Tuning a minibinder against a Kibdelosporangium repeat protein

The surface this binder covers is a row of beta strands, with valine, leucine and isoleucine in the middle and polar residues around the rim. It belongs to a hemolysin-type calcium-binding repeat-containing protein from Kibdelosporangium. The 64-residue binder lays two helices and a short strand against it. Nothing here is measured: every structure and outcome is a computed prediction.

Target sequence: MPAPLTQLLAVVVASSGLFPVTAEPSNPLECTILGTPGADYLRGTPGDDVICGLEGNDVQLGRDGNDVLIGGPGRDILVGGPGNDELFGDDGNDVLLDTEGIGFENGGDGTDHCIGIGGTAFVRCERVITLPYQEWERAAG

Starting binder: SKGSGSGGTMSAVDLFDLADDIAEEVADKAIEYGASPELADRIKLRTRSILHDNAKPIAADMAS

Computed backbone of the complex, before any changes:
Amino acid sequence: MPAPLTQLLAVVVASSGLFPVTAEPSNPLECTILGTPGADYLRGTPGDDVICGLEGNDVQLGRDGNDVLIGGPGRDILVGGPGNDELFGDDGNDVLLDTEGIGFENGGDGTDHCIGIGGTAFVRCERVITLPYQEWERAAG
Amino acid sequence: SKGSGSGGTMSAVDLFDLADDIAEEVADKAIEYGASPELADRIKLRTRSILHDNAKPIAADMAS
Repeated sequence: MPAPLTQLLAVVVASSGLFPVTAEPSNPLECTILGTPGADYLRGTPGDDVICGLEGNDVQLGRDGNDVLIGGPGRDILVGGPGNDELFGDDGNDVLLDTEGIGFENGGDGTDHCIGIGGTAFVRCERVITLPYQEWERAAG
Repeated sequence: SKGSGSGGTMSAVDLFDLADDIAEEVADKAIEYGASPELADRIKLRTRSILHDNAKPIAADMAS
């Protein structure tokens, strides 16, 4: 017999602005490729990947597909590759590079270089290079 | 261009070779987007410099 309160609890949790609401403990970051706390070289597949470097100074290649690259703490190099990719440097001084497709690059904390094309959204990037060539820095606060 | 998704280690030489390849690909894309060959070469060298500066601490960690 289904419990209406249990369904209401699930809906309330979902609607309280916790979307997505259920934390799935089996894969808390939903990473398809997971690094280590040390320096890693992580390569994606031709499909859509979620690459998580964790701590350490990492190199991540998304390759083909619409990928999500998460550098984590450390000095990271993130290369989106072909497709519409989302790159998150997180903490540290990162290089985010996605010159194929319209994507999203968030340098995060630290001093970050972001390289892309016009139409890409750049957030928290201290230096931005767009192709064919424009170089600009974020306004100092 | 080939391979499957994997985690692992790489040598410092391989990392700098990768950085050179990425800079070359950036230059090729700059040409595709309208850069002259001369401008694309400058973009390659600038990208390579940025990548090499970031790669040095990564290579040091991988060697230790």

Each mutant is built on and compared with the incumbent, the best design so far.

Q: Binder Asp61, in the second helix, hydrogen-bonds to target Asn57. Should D61E be avoided?

A: Not necessarily; it's predicted to be neutral, and the incumbent stays. The longer glutamate keeps that bond and reaches the backbone of target Ala39 and Asn57, with no clear payoff.

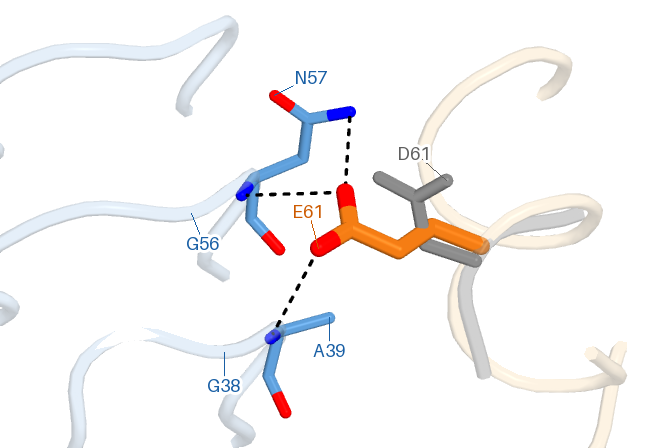
D61E beside target Ala39 and Asn57, with the old side chain gray, the new one orange and the target blue. Each close-up shows one of several predicted models, with close polar atoms joined by dashes; the text goes by what most predictions agree on, which may be fewer bonds.

Q: Binder Asp14, in the first helix, has no lasting target contact. Does D14E make a better binder?

A: Yes, it's predicted to be better, and it becomes the incumbent. Glu14 makes no lasting contact either, so the interface offers no explanation. Glutamate's greater liking for helices may help.

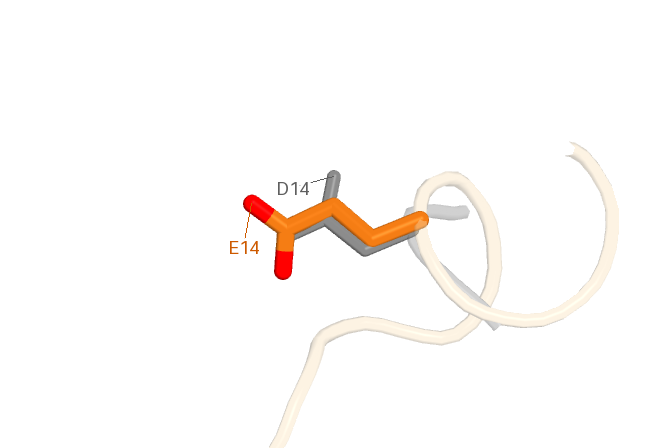
D14E, with no target residue near enough to draw.

Q: Binder Ala30, in the first helix, rests against target Leu131. Would you expect A30K to loosen the hold?

A: Yes, the predicted hold loosens sharply, and no reliable binding pose emerges. A long, charged lysine probably cannot fit this close, greasy contact.

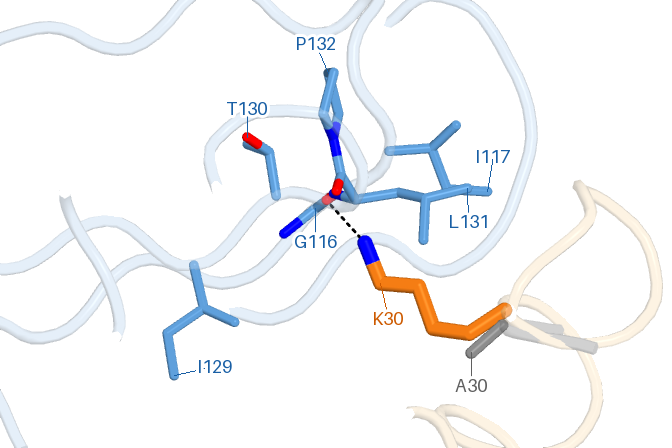
A30K near target Ile117, Ile129 and Leu131.

Q: In the binder's second helix, Ile50 touches target Val95 and His113, and Leu51 touches Ile77 and Val95. Should I50E with L51R be avoided?

A: Yes, predicted binding drops steeply, leaving no trustworthy pose. Burying two charges on the hydrophobic middle is probably costly, though the blame cannot be divided.

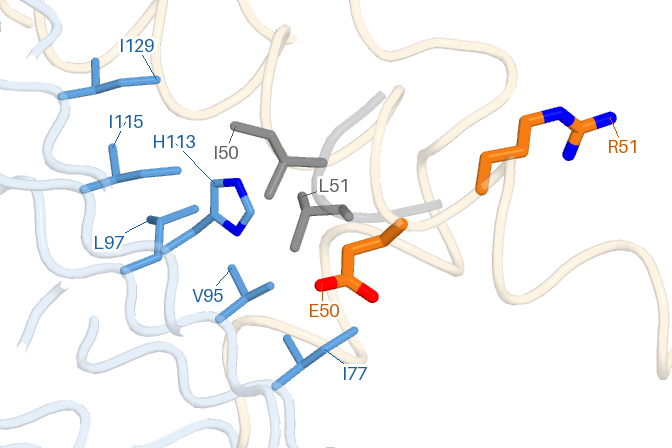
I50E and L51R, laid onto the earlier pose, near target Ile77, Val95 and His113.

Q: Binder Thr47, in the second helix, grazes target Leu97 and Ile115. Is T47E an improvement?

A: No, it's a far poorer binder in prediction, with no dependable placement. Those hydrophobic neighbors likely give a carboxylate nothing to pair with.

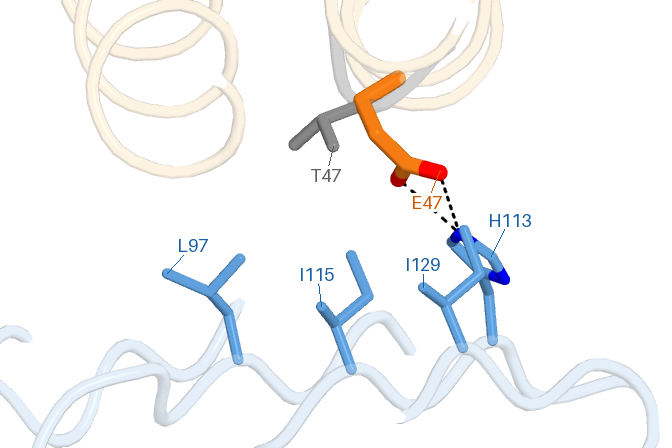
T47E near target Leu97 and Ile115.

Q: Binder Gly34, in the loop between the helices, brushes target Pro132. Would G34A weaken the grip?

A: No, the modelled grip is about the same, and the incumbent stays. Ala34 has no regular target contact, and packing elsewhere shuffles, notably around target Leu131. The loop seems to tolerate a methyl group.

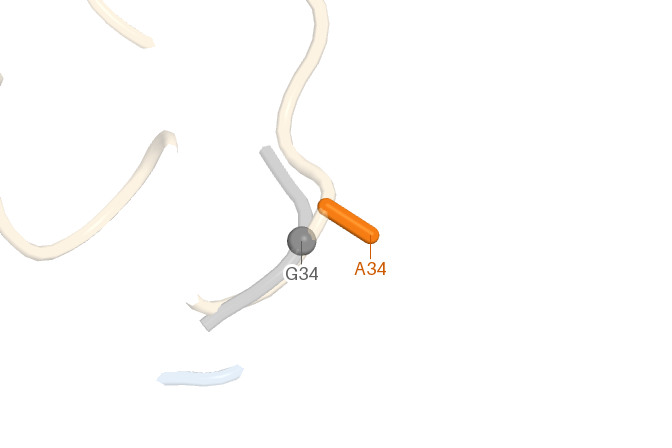
G34A, with no target residue within drawing range.

Q: Binder Asn54, in the second helix, lies on target Ile77 and Val95 and hydrogen-bonds to Arg75 and the backbone of Asp76 and Asn93. Should N54K be avoided?

A: Yes, predicted binding plunges, and the pose becomes uncertain. Lysine cannot both donate and accept hydrogen bonds as an amide does, and target Arg75 may repel it.

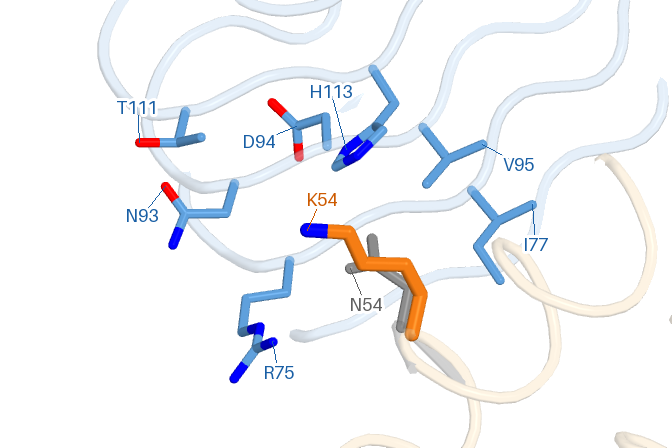
N54K among target Arg75, Ile77, Asn93 and Val95.

Q: Binder Asp61 still hydrogen-bonds to target Asn57. Does D61K beat the incumbent?

A: No, it's predicted to bind far more poorly, without a convincing pose. This spot seems to prefer a hydrogen-bond acceptor, which lysine's side chain is not.

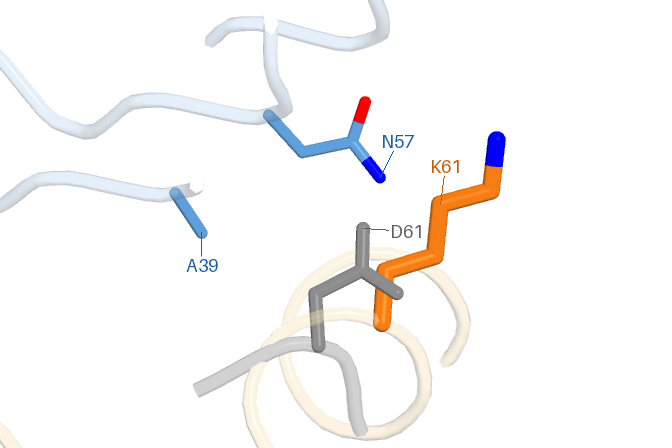
D61K beside target Ala39 and Asn57.

Q: Binder Leu51 sits on target Ile77 and Val95. Would you expect L51T to loosen the hold?

A: Yes, the computed hold is much looser. Thr51 reaches only Ile77, and binder Val26 and Tyr33 lose touch with target Leu131. Threonine is probably too short and polar to fill this space.

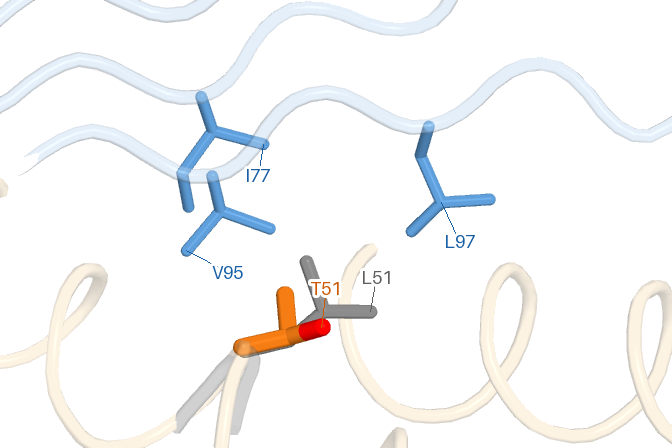
L51T facing target Ile77, Val95 and Leu97.

Q: Binder Arg46, in the second helix, forms a salt bridge with target Glu135 but lies near the like-charged Arg127; binder Asp61 bonds to target Asn57. Should R46Q with D61E be avoided?

A: No, the pair boosts predicted binding, and both mutations join the incumbent. Gln46 settles on target Ile129, while Glu61 again reaches the backbone of Ala39 and Asn57. Binder Ser6 gains a backbone bond with target Arg43, and binder Thr47 meets target Ile115. Since D61E alone was neutral earlier, relief of repulsion at 46 is a plausible cause, though R46Q is never tried alone.

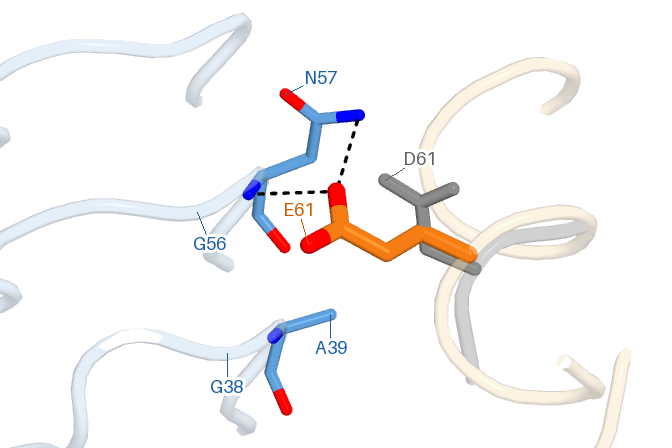
D61E, one of the two mutations, beside target Ala39 and Asn57.

Q: In the binder's first helix, Leu15 skims target Val59 and Ala30 contacts Leu131. Does L15K with A30G give a better binder?

A: No, the prediction is far poorer, with no credible pose. Lysine brings charge toward a valine, while glycine removes a methyl group and tends to destabilize helices. Either could be responsible.

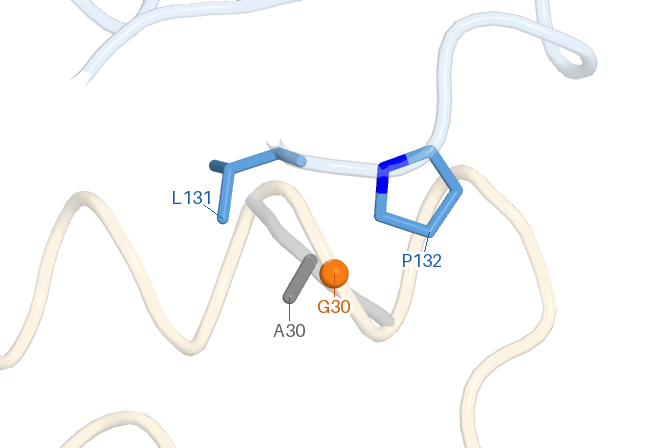
A30G, laid onto the earlier pose, near target Leu131 and Pro132.

Q: Gly7, in the binder's strand, lightly touches target Tyr41 and Leu42. Lys29, in its first helix, leans on target Thr99 and salt-bridges to Glu100. Would G7Y with K29N loosen the hold?

A: Yes, it's predicted to loosen. Tyr7 meets Leu42, and Asn29 hydrogen-bonds to Thr99, but the salt bridge goes and binder Glu25 now sits near target Glu100. Binder Tyr33 and Asn54 also lose hydrogen bonds to the target backbone. The lost charge is a suspect, though Tyr7 may contribute.

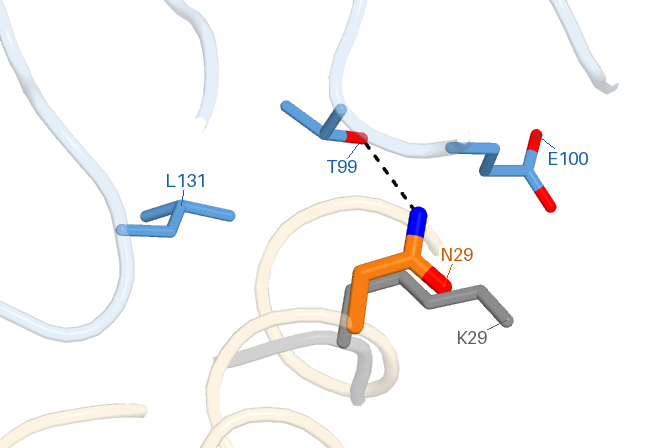
K29N near target Thr99 and Glu100.

Q: Binder Asn54 still bonds to target Arg75, Asp76 and Asn93 from its seat on Ile77 and Val95. Should N54Q be avoided?

A: No, it improves predicted binding and becomes the incumbent. Gln54 keeps both bonds to the backbone and its hydrophobic contacts, and now packs against Arg75 instead of bonding to it. Elsewhere, binder Leu39 gains target Tyr133 and binder Thr47 loses Ile115. The extra methylene may let the same amide fit more snugly.

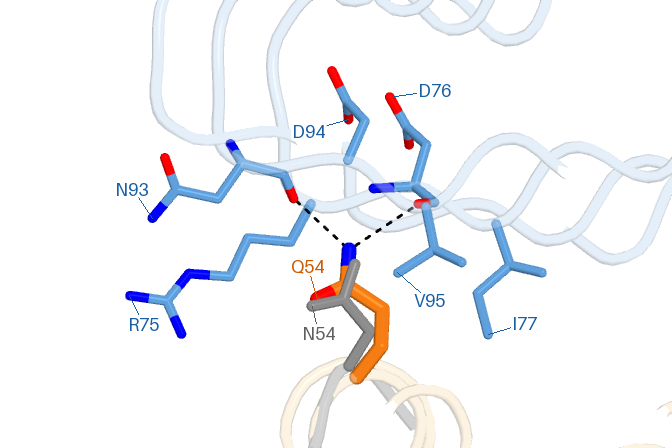
N54Q among target Arg75, Asp76, Ile77, Asn93 and Val95.

Q: Binder Lys29 lies against target Thr99 and pairs with Glu100. Is the K29M version the better binder?

A: No, its predicted binding is far poorer, and no firm pose is found. Methionine has similar reach but no charge, which suggests the salt bridge matters.

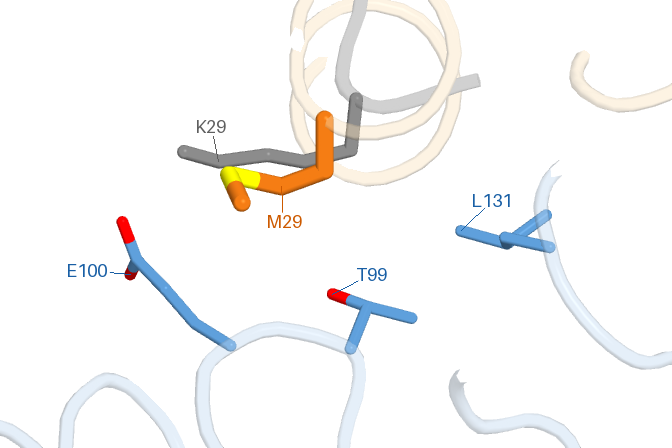
K29M near target Thr99 and Glu100.

Q: Binder Gln54 contacts target Arg75, Ile77 and Val95 and bonds to the backbone of Asp76 and Asn93. Would you expect Q54Y to loosen the hold?

A: Yes, the modelled hold loosens greatly. Tyr54 actually touches more, adding Asn93 and Asp94 to its packing, but trades the Asp76 bond for one to the Asp94 backbone. A rigid ring may suit this niche less well than an amide.

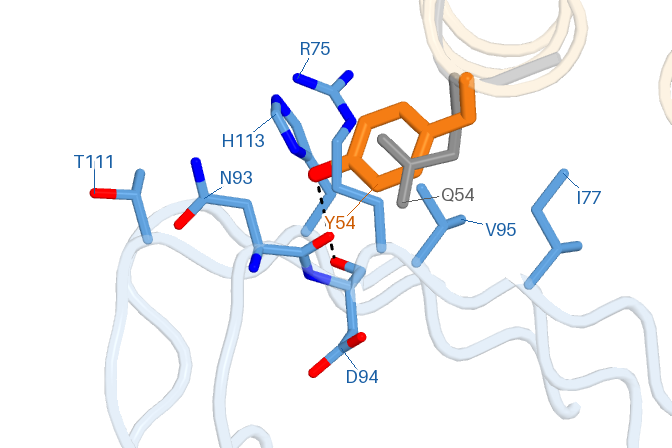
Q54Y among target Arg75, Ile77, Asn93, Asp94 and Val95.

Q: Binder Ser4, in the N-terminal tail, just brushes target Thr45. Should S4N be avoided?

A: Not necessarily; the predicted effect is neutral, and Ser4 stays. Asn4 only grazes target Gly44 and Thr45, so this position probably contributes little.

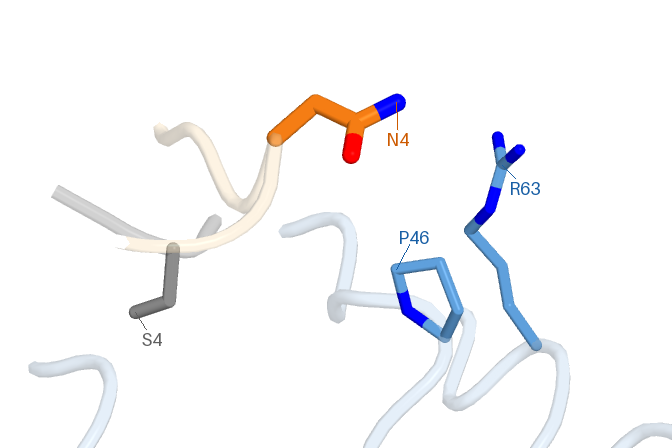
S4N near target Pro46 and Arg63, with the old binder laid onto the new pose.

Q: Binder Ala55, in the second helix, makes slight contact with target Ile77. Does A55Y outdo the incumbent?

A: No, it's predicted to be much poorer, with no reliable pose. There is probably no room for a ring between helix and sheet.

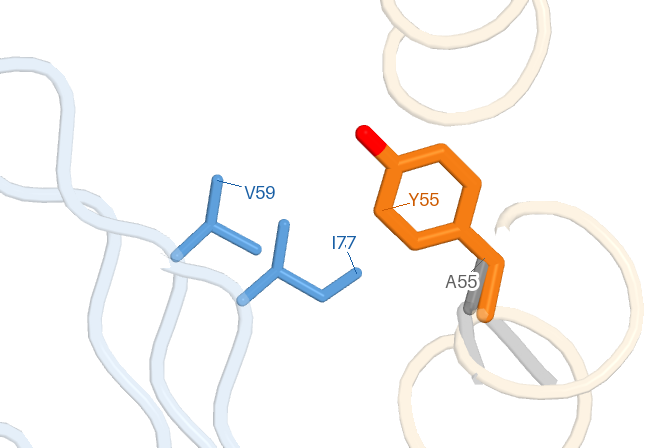
A55Y facing target Val59 and Ile77.

Q: Binder Leu39, early in the second helix, touches target Tyr133 and Gln134, and Glu61 bonds to target Ala39 and Asn57. Would L39F with E61R weaken the grip?

A: Yes, the predicted grip weakens drastically, and the pose is in doubt. Arg61 echoes the earlier charge reversal here, but the bulkier Phe39 may share the blame.

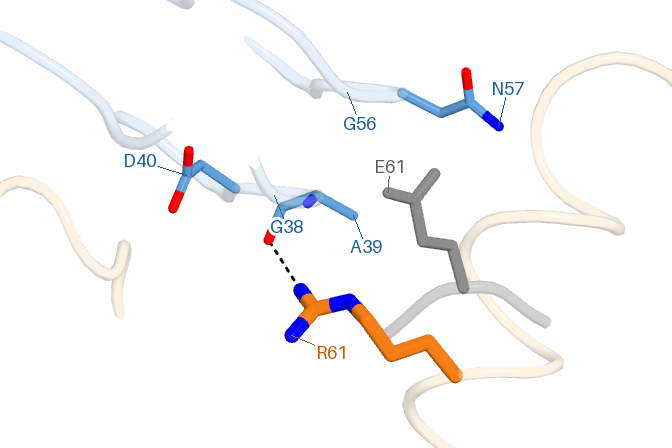
E61R near target Ala39, Asp40 and Asn57.

The best design carries D14E, R46Q, N54Q and D61E. It is predicted to bind far better than the start, with a confidently modelled interface.

Final binder: SKGSGSGGTMSAVELFDLADDIAEEVADKAIEYGASPELADRIKLQTRSILHDQAKPIAAEMAS

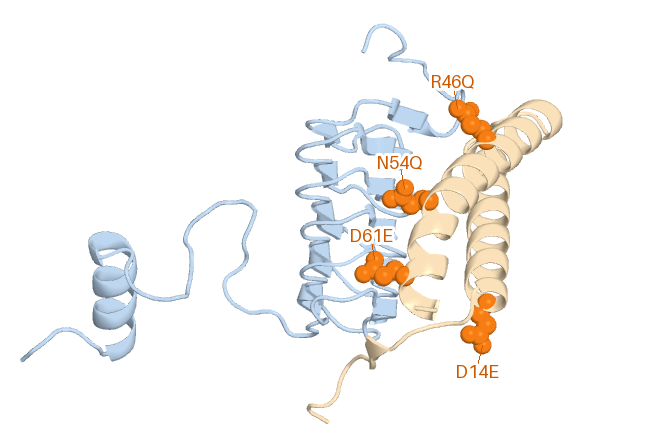
The final complex, with the target pale blue, the binder pale orange and the changed side chains as orange spheres.

What does this target want? The predictions favor hydrophobic side chains over its middle: binder Ile50, Leu51 and Ile58 on target Val59, Ile77 and Val95, and binder Ile22, Val26, Ala30, Tyr33 and Ile43 on target Leu97, Ile117 and Leu131. They favor small residues at binder positions 30, 47 and 55, even where contact looks slight.

Around the rim, they favor glutamine at binder position 54, lysine at 29 opposite target Glu100, an acid at 61 and probably neutral glutamine at 46. The binder's strand pairs through its backbone with target Tyr41 and Arg43, and Glu14 helps without touching the target. The changes they disfavor are charges in the hydrophobic middle, a shorter polar residue at 51, rings at 54 or 55, positive charge at 54 or 61, and losing the charge at 29.